Student: The target is a DUF616 domain-containing protein from a viral metagenome, possibly just one domain of it.

Target: MDLAFYTYFYGSNNNPAFYIPEIPTLKYKCYYFTNNMNMFNLLKNSNWIPIFDNKPINENLIASCMDGKDIKVLPHKNDVLQSHSYLCYLDNKLIHIDIDFVERYINNYFIQQNYALLLRVHQFVHESVWNEFKESMLQERYRIQSDQYRQYIKSQLDNGLSETTPTHCTCNFIIRNMKHEKINSINETWYQHIQECGIQDQISFFFVKQIYESYIFPYTESQYKQHQNRQQYNMMSLINNVTRIVM

Starting nanobody: QVQLQESGGGLVQAGGSLRLSCAVSGSISNIVLMDWYRQAPGKQRELVASLIIDGYIIYADSVKGRFTITRDNAKNTVYLQMNSLKPEDTAVYYCHARERDDDDDYYYYDYWGQGTQVTVSS

This is the structural model for those sequences.
Amino acid sequence: MDLAFYTYFYGSNNNPAFYIPEIPTLKYKCYYFTNNMNMFNLLKNSNWIPIFDNKPINENLIASCMDGKDIKVLPHKNDVLQSHSYLCYLDNKLIHIDIDFVERYINNYFIQQNYALLLRVHQFVHESVWNEFKESMLQERYRIQSDQYRQYIKSQLDNGLSETTPTHCTCNFIIRNMKHEKINSINETWYQHIQECGIQDQISFFFVKQIYESYIFPYTESQYKQHQNRQQYNMMSLINNVTRIVM
Amino acid sequence: QVQLQESGGGLVQAGGSLRLSCAVSGSISNIVLMDWYRQAPGKQRELVASLIIDGYIIYADSVKGRFTITRDNAKNTVYLQMNSLKPEDTAVYYCHARERDDDDDYYYYDYWGQGTQVTVSS
Repeated sequence: MDLAFYTYFYGSNNNPAFYIPEIPTLKYKCYYFTNNMNMFNLLKNSNWIPIFDNKPINENLIASCMDGKDIKVLPHKNDVLQSHSYLCYLDNKLIHIDIDFVERYINNYFIQQNYALLLRVHQFVHESVWNEFKESMLQERYRIQSDQYRQYIKSQLDNGLSETTPTHCTCNFIIRNMKHEKINSINETWYQHIQECGIQDQISFFFVKQIYESYIFPYTESQYKQHQNRQQYNMMSLINNVTRIVM
Repeated sequence: QVQLQESGGGLVQAGGSLRLSCAVSGSISNIVLMDWYRQAPGKQRELVASLIIDGYIIYADSVKGRFTITRDNAKNTVYLQMNSLKPEDTAVYYCHARERDDDDDYYYYDYWGQGTQVTVSS
């Protein structure tokens, strides 16, 4: 099938997210986007297809995270990604992707049904957007934008969207139907919401999902793994001895 | 096994004050946050206040400036000081604690108290 995988890293060598995981598979193309020349050169010695983006490196962690949101959320505007019928986005910390799961879900929910996006139900953050807000506050980078998140949430509630949902999703692994009639609208709406909300795109997706509910399938099966070992995040210390706690 | 014991609820007139306590007992090493939630009849449970172990504090907008969450310096015990109480604050208040697994940063344990009734009469 016409399926590709992609991830990104934008930022300096000192950014704690500076990391190259193993590729999801040798069966399909796996793209790694970066604005960091050192990362780009390291990727040449990996099985990833490195794509260099000339965006200036941003030393501010918030701004650096925002610089990559168009890669994550607007693949229909990306010259490399837009040619694929199906795309799988993954955070660069994800490993051991179950390719048979991805293929089966594309067949069942994109080909046999008319969904645009597949995302996993969050394992432990449920019901209220304020629970996602609370989880986000465990990390300093999200605390910086706490007032912005509160203002965004209130704006969405004032517009009549719900403070609670039966299903809340993680956004670290996203399967997209690029042929779906709504995919461009969903992507662009989410990108617009990210600009208002801030870098925690699980807060903005909480509301975007409500707008596009019938096109988004929230699945519960656990068919991929995250890094569950702090030492793998300490691989970033090969450059700068930076440690990051990942939720 | 962690157990949470709430106290301090009761009946109070509007404009009054109450102090809720949540005592955490058992083997406790990796608490990452402690919270107060409340649930009024016919409503969903809502976050009231959260205290993250590094000292960061979250308040719901409806209680900000009236409620204060604090902790005992020597223990994993939290208090909710509730001032200028309104009839809208009438609810069952639940203590919640989250503990991180010693060996795996991706696993958490959630503990809930039994709840304590707060009734604010007009």

Where is the site?

Tutor: It centres on a helical stretch of the target around Lys134, Met137 and Leu138. Numbering runs sequentially along each chain, without an antibody scheme. All structures and binding effects here are computed, not measured.

Student: What does the first round, L33Y in the binder's CDR1, do?

Tutor: It is predicted to be helpful. Like leucine, tyrosine packs against target Lys134 and Leu138, but it adds a hydrogen bond to Glu135. The pose shifts, and binder Val32 also reaches Leu138. This becomes the parent sequence.

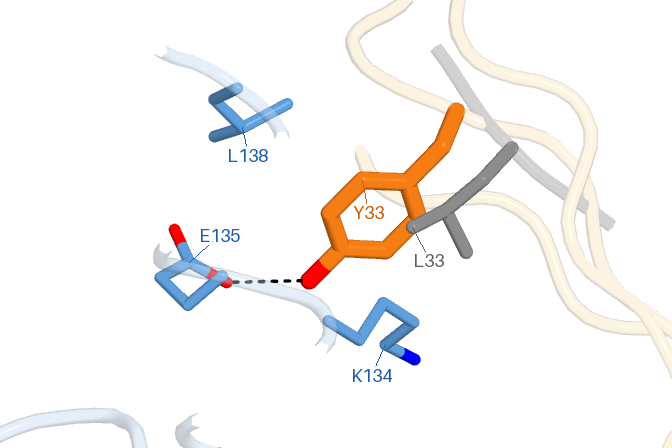
L33Y beside Lys134, Glu135 and Leu138, with the old side chain gray, the new one orange and target residues blue. In every panel, a dashed line is a polar contact in that particular model; the description keeps to bonds found in a majority of the models.

Student: And I31V/Y33R/Y59Q?

Tutor: That is predicted to be very harmful, and no reliable pose emerges. Binder Ile31 has no stable contact to lose, but Tyr59 makes a backbone hydrogen bond with target Arg150, and arginine replaces the Tyr33 ring beside target Lys134. Charge repulsion is possible, though unproven.

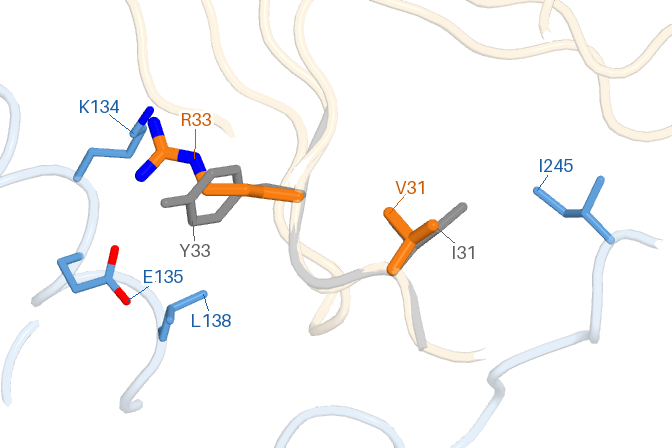
Y33R and I31V laid onto the parent pose, near target Lys134, Glu135 and Leu138.

Student: What about Y33L/I53R/Y106D?

Tutor: The prediction is strongly harmful. Leu33 gives up the hydrogen bond to target Glu135, Arg53 finds no partner, and Asp106 settles against target Gln226. Binder Arg98 also loses its hydrogen bond to the target's Phe124 backbone.

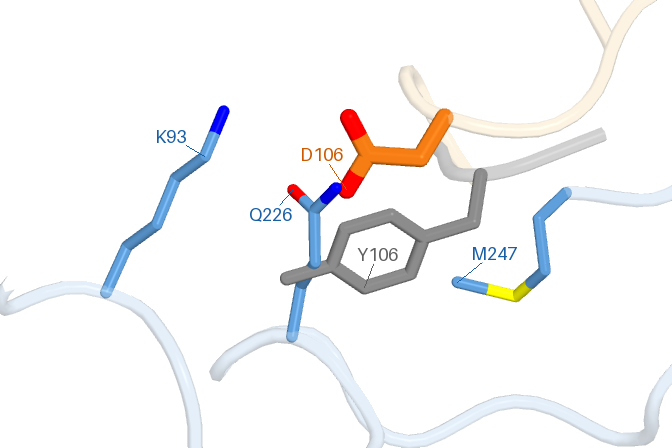
Y106D near target Lys93, Gln226 and Met247, with the parent laid onto the new pose.

Student: How does Y33F/D35W/I52S fare?

Tutor: It is predicted to be very harmful, leaving the placement uncertain. It removes Tyr33's hydroxyl, Asp35's salt bridge to target Lys134, and Ile52's hydrophobic bulk against target Met137 and Leu138. Their effects cannot be separated here.

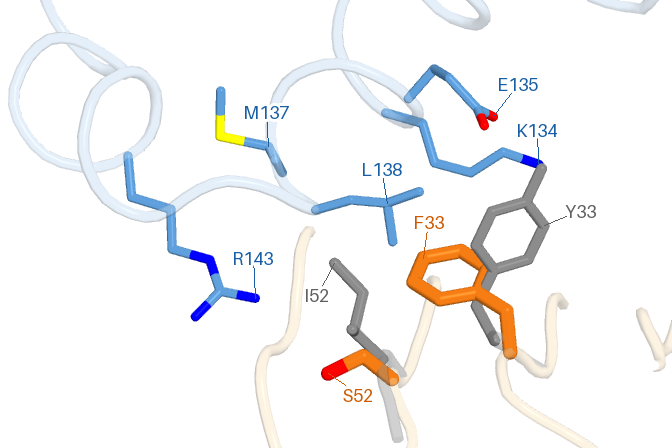
Y33F and I52S laid onto the parent pose, near target Lys134, Glu135, Met137 and Leu138.

Student: Next, Y33Q/I58F/R98V?

Tutor: These are predicted to be harmful, and the binder docks differently. Gln33 leaves the helix to hydrogen-bond with the target's Thr220 backbone. Phe58 loses isoleucine's packing on target Phe133, Lys134 and Met137, and Val98 cannot replace the salt bridge to Glu135.

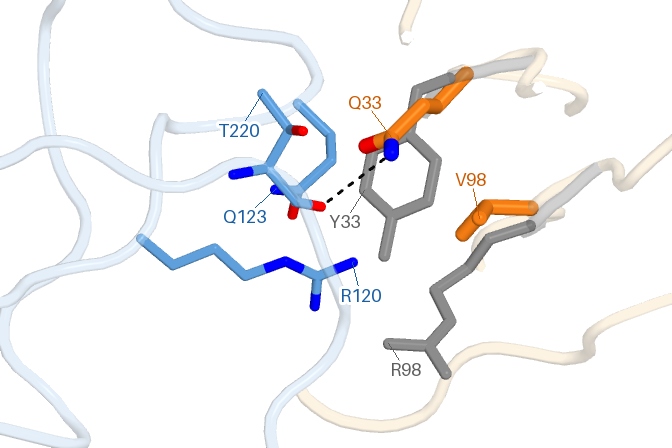
Y33Q and R98V near target Arg120, Gln123 and Thr220, with the parent laid onto the new pose.

Student: What of I58Y alone, in CDR2?

Tutor: By itself it is predicted to be severely harmful, with no convincing pose. Isoleucine nestles against target Phe133, Lys134 and Met137, where a long, rigid ring probably does not fit.

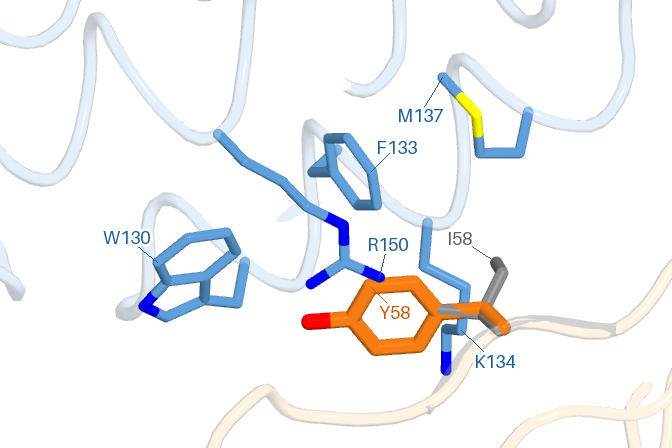
I58Y laid onto the parent pose, near target Phe133, Lys134 and Met137.

Student: And Y106D alone, in CDR3?

Tutor: It is predicted to be harmless, but brings no gain, so the parent stays. Tyrosine only grazes target Gln123 and Phe124, and aspartate grazes Gln228. The third round's loss therefore probably involves its other substitutions.

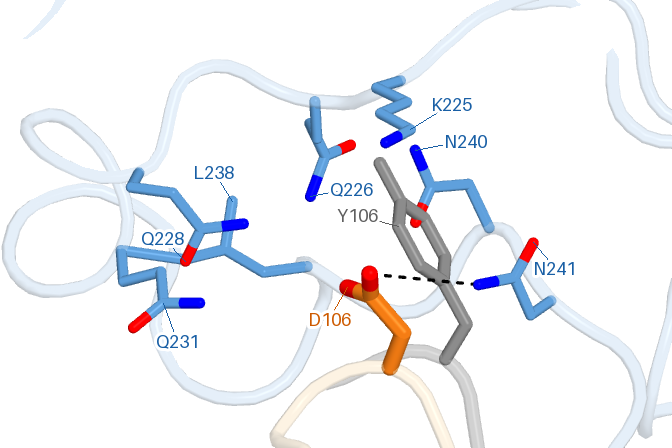
Y106D near target Lys225, Gln226 and Gln228.

Student: What happens with Y33F/D102E?

Tutor: The pair is predicted to be helpful and becomes the parent sequence. Phe33 packs against target Lys134, Glu135 and Leu138, while position 102 has no lasting contact before or after. Binder Arg98 loses its packing on target Phe124. Neither substitution is isolated, but tyrosine's hydrogen bond appears dispensable, suggesting the ring is what counts.

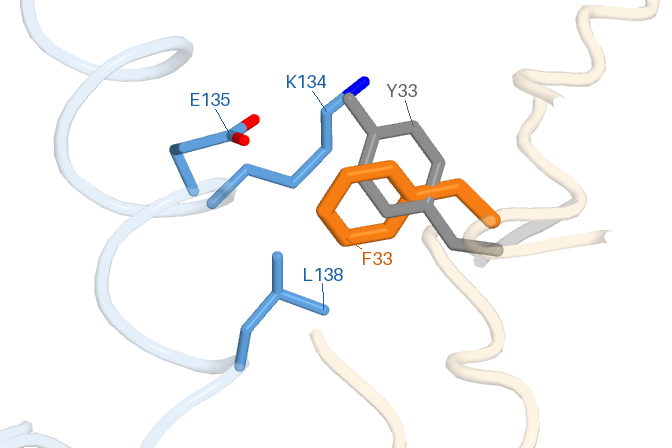
Y33F beside target Lys134, Glu135 and Leu138.

Student: What about I28T in CDR1?

Tutor: Its predicted effect is neutral, so it is not kept. Neither side chain holds onto the target. As the pose shifts, binder Tyr106 meets target Gln228 while binder Val32 leaves target Leu138.

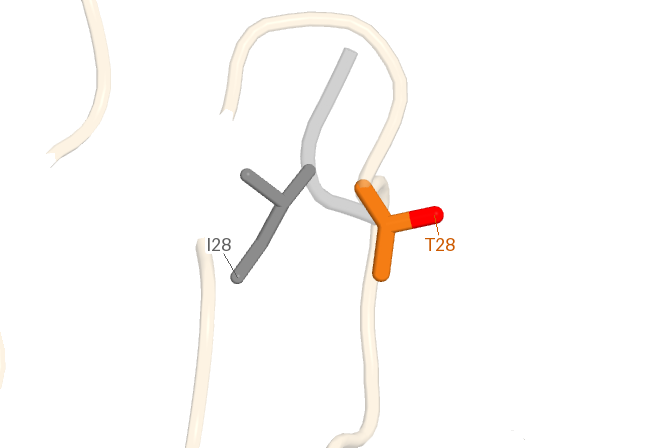
I28T with the parent laid onto the new pose and no target residue close enough to draw.

Student: And I28T/M34L/R98S?

Tutor: Together they are predicted to be helpful, and all carry forward. Positions 28 and 34 stay off the target. Ser98 surrenders arginine's bonds to target Glu135 and the Phe124 backbone, but binder Arg100 takes over the salt bridge and packs on Phe124, and binder Tyr108 gains target Gln123. The smaller serine may let CDR3 settle better, though Leu34 could also contribute.

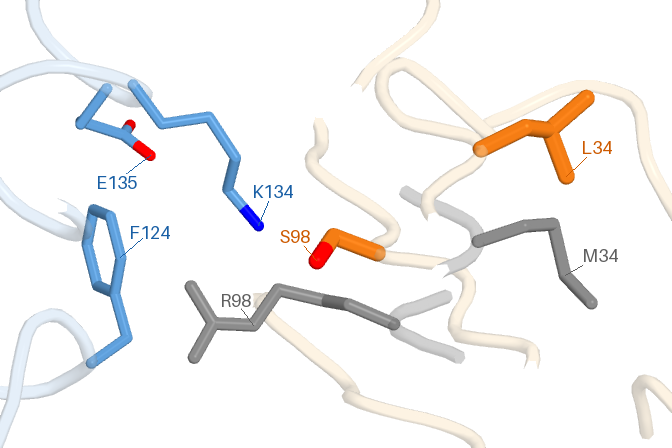
R98S and M34L near target Phe124, Lys134 and Glu135.

Student: How about F33I/Y56I/Y106E?

Tutor: This is predicted to be very harmful, with no dependable pose. Three rings go at once: Phe33 from the central helix, Tyr56 from target Met137 and Arg143, and Tyr106, which now packs on target Gln123 and hydrogen-bonds to Ser222.

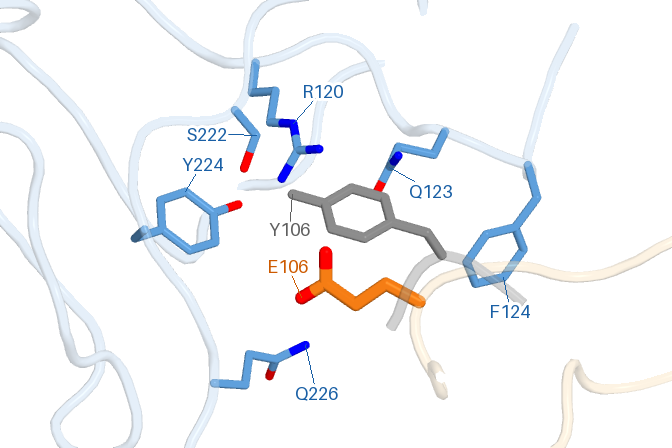
Y106E laid onto the parent pose, near target Gln123, Phe124 and Ser222.

Student: What does I53K do in CDR2?

Tutor: It is predicted to be harmless, and the parent stands. Isoleucine merely brushes target Val242 and lysine makes no stable contact, so little seems at stake.

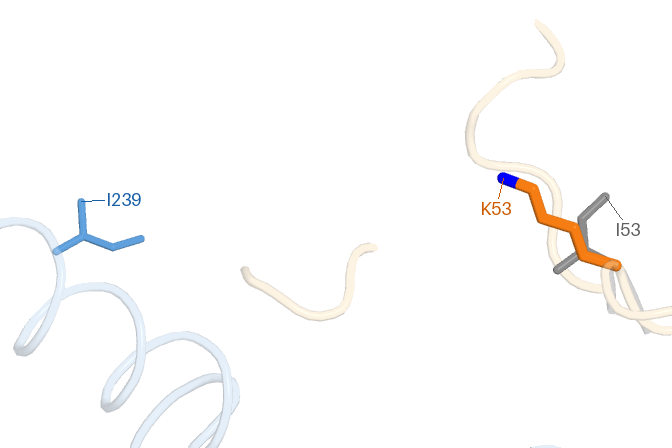
I53K near target Ile239.

Student: And D54F/Y56L/D101G?

Tutor: The predicted result is strongly harmful. Phe54 packs on target Arg143 and Met236 but cannot make aspartate's salt bridge to Arg143. Leu56 keeps tyrosine's partners, and Gly101 only skims target Met235. The shifted binder gains contacts with target Leu238, yet its Phe33 loses packing on Glu135 and its Tyr37 loses a hydrogen bond to Asn131. The new contacts apparently do not compensate.

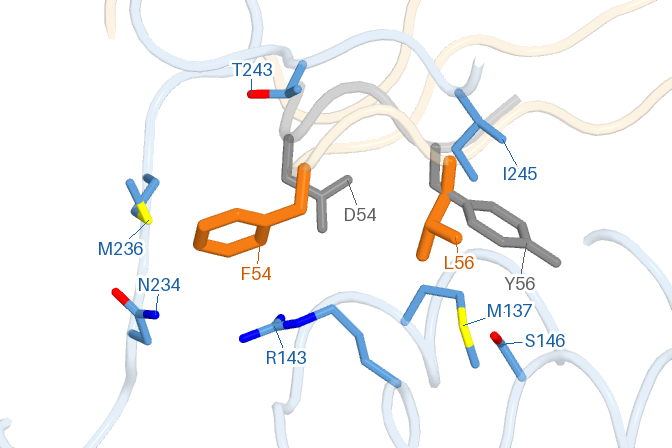
D54F and Y56L near target Met137, Arg143 and Met236, with the parent laid onto the new pose.

Student: What about I58G?

Tutor: Glycine is predicted to be very harmful, and no clear pose remains. It removes the side chain lying against target Phe133, Lys134 and Met137. Taken with the tyrosine result, this suggests the spot needs filling by something of isoleucine's size.

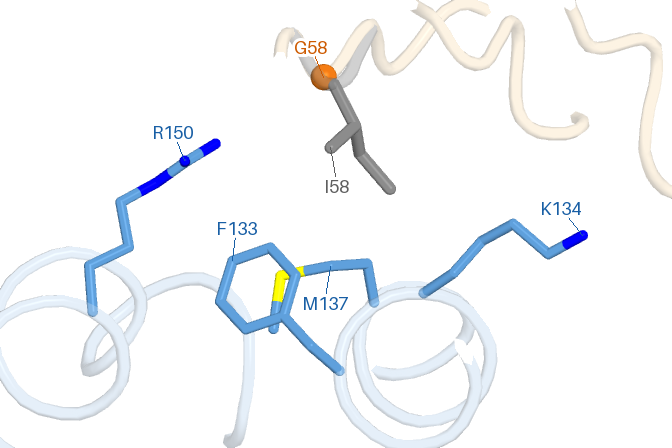
I58G laid onto the parent pose, near target Phe133, Lys134 and Met137.

Student: How does G55S/Y56W fare?

Tutor: That pair is predicted to be harmful. Trp56 still packs on target Met137 and Arg143, and Ser55 lightly touches Arg143, but binder Ile52 loses target Leu138. Either the larger ring or the loss of glycine's flexibility might disturb CDR2.

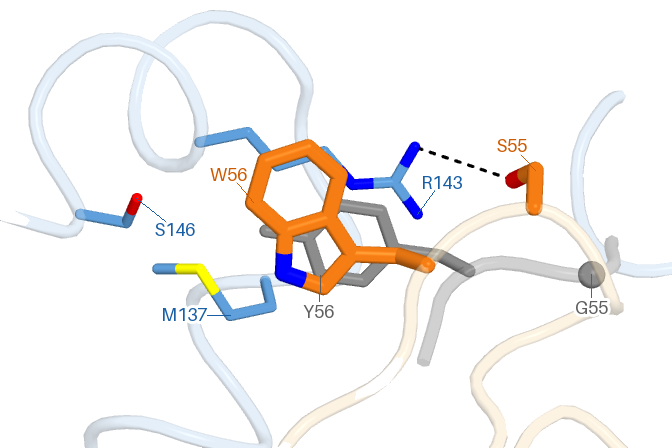
Y56W and G55S near target Met137, Arg143 and Ser146.

Student: And I53F?

Tutor: No real change is predicted, so it is left out. Phenylalanine trades a glancing contact with target Val242 for one with Leu138, while binder Val32 loses its packing on Leu138.

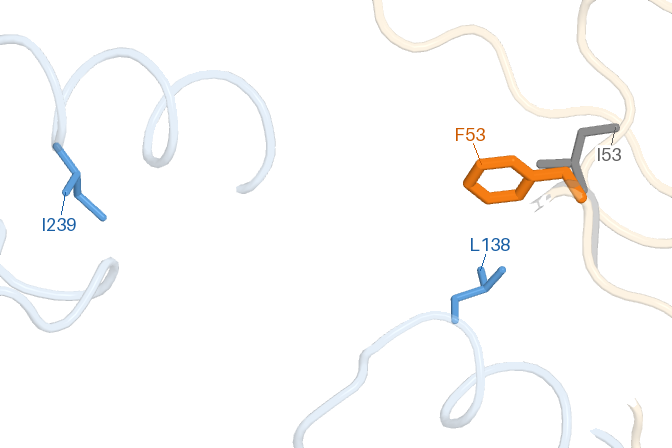
I53F near target Leu138 and Ile239.

Student: Which design is best overall?

Tutor: The one carrying I28T/L33F/M34L/R98S/D102E, which is predicted to bind far better than the start, with a confidently modelled interface.

Final nanobody: QVQLQESGGGLVQAGGSLRLSCAVSGSTSNIVFLDWYRQAPGKQRELVASLIIDGYIIYADSVKGRFTITRDNAKNTVYLQMNSLKPEDTAVYYCHASERDEDDDYYYYDYWGQGTQVTVSS

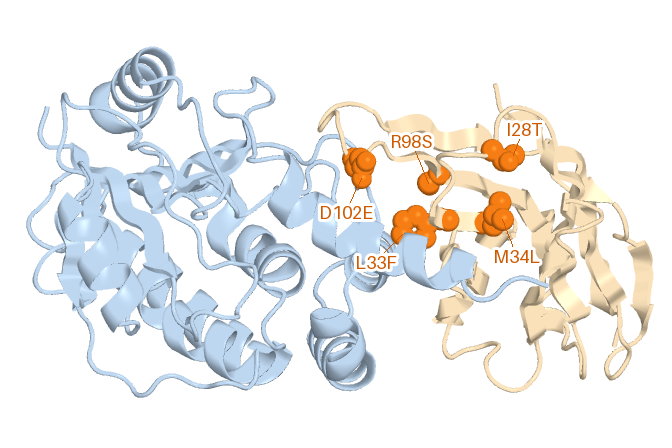
The final complex, with the target pale blue, the binder pale orange and side chains that differ from the start as orange spheres.

Student: So what does this target want from a binder?

Tutor: The predictions favor close packing around target Lys134, Met137 and Leu138: an aromatic ring at binder position 33, isoleucines at 52 and 58, and tyrosine at 56. They favor complementary charges too, with binder Asp35, Asp54, Asp61 and Arg100 meeting target Lys134, Arg143, Arg150 and Glu135, respectively. Position 98 can be small when Arg100 supplies the salt bridge, and positions 28 and 53 tolerate the changes tried.

The clearest thing to avoid is a bulky ring or glycine at 58. Replacing Asp35, Ile52, Asp54 or Tyr56 also looks risky, though that evidence comes only from combined substitutions.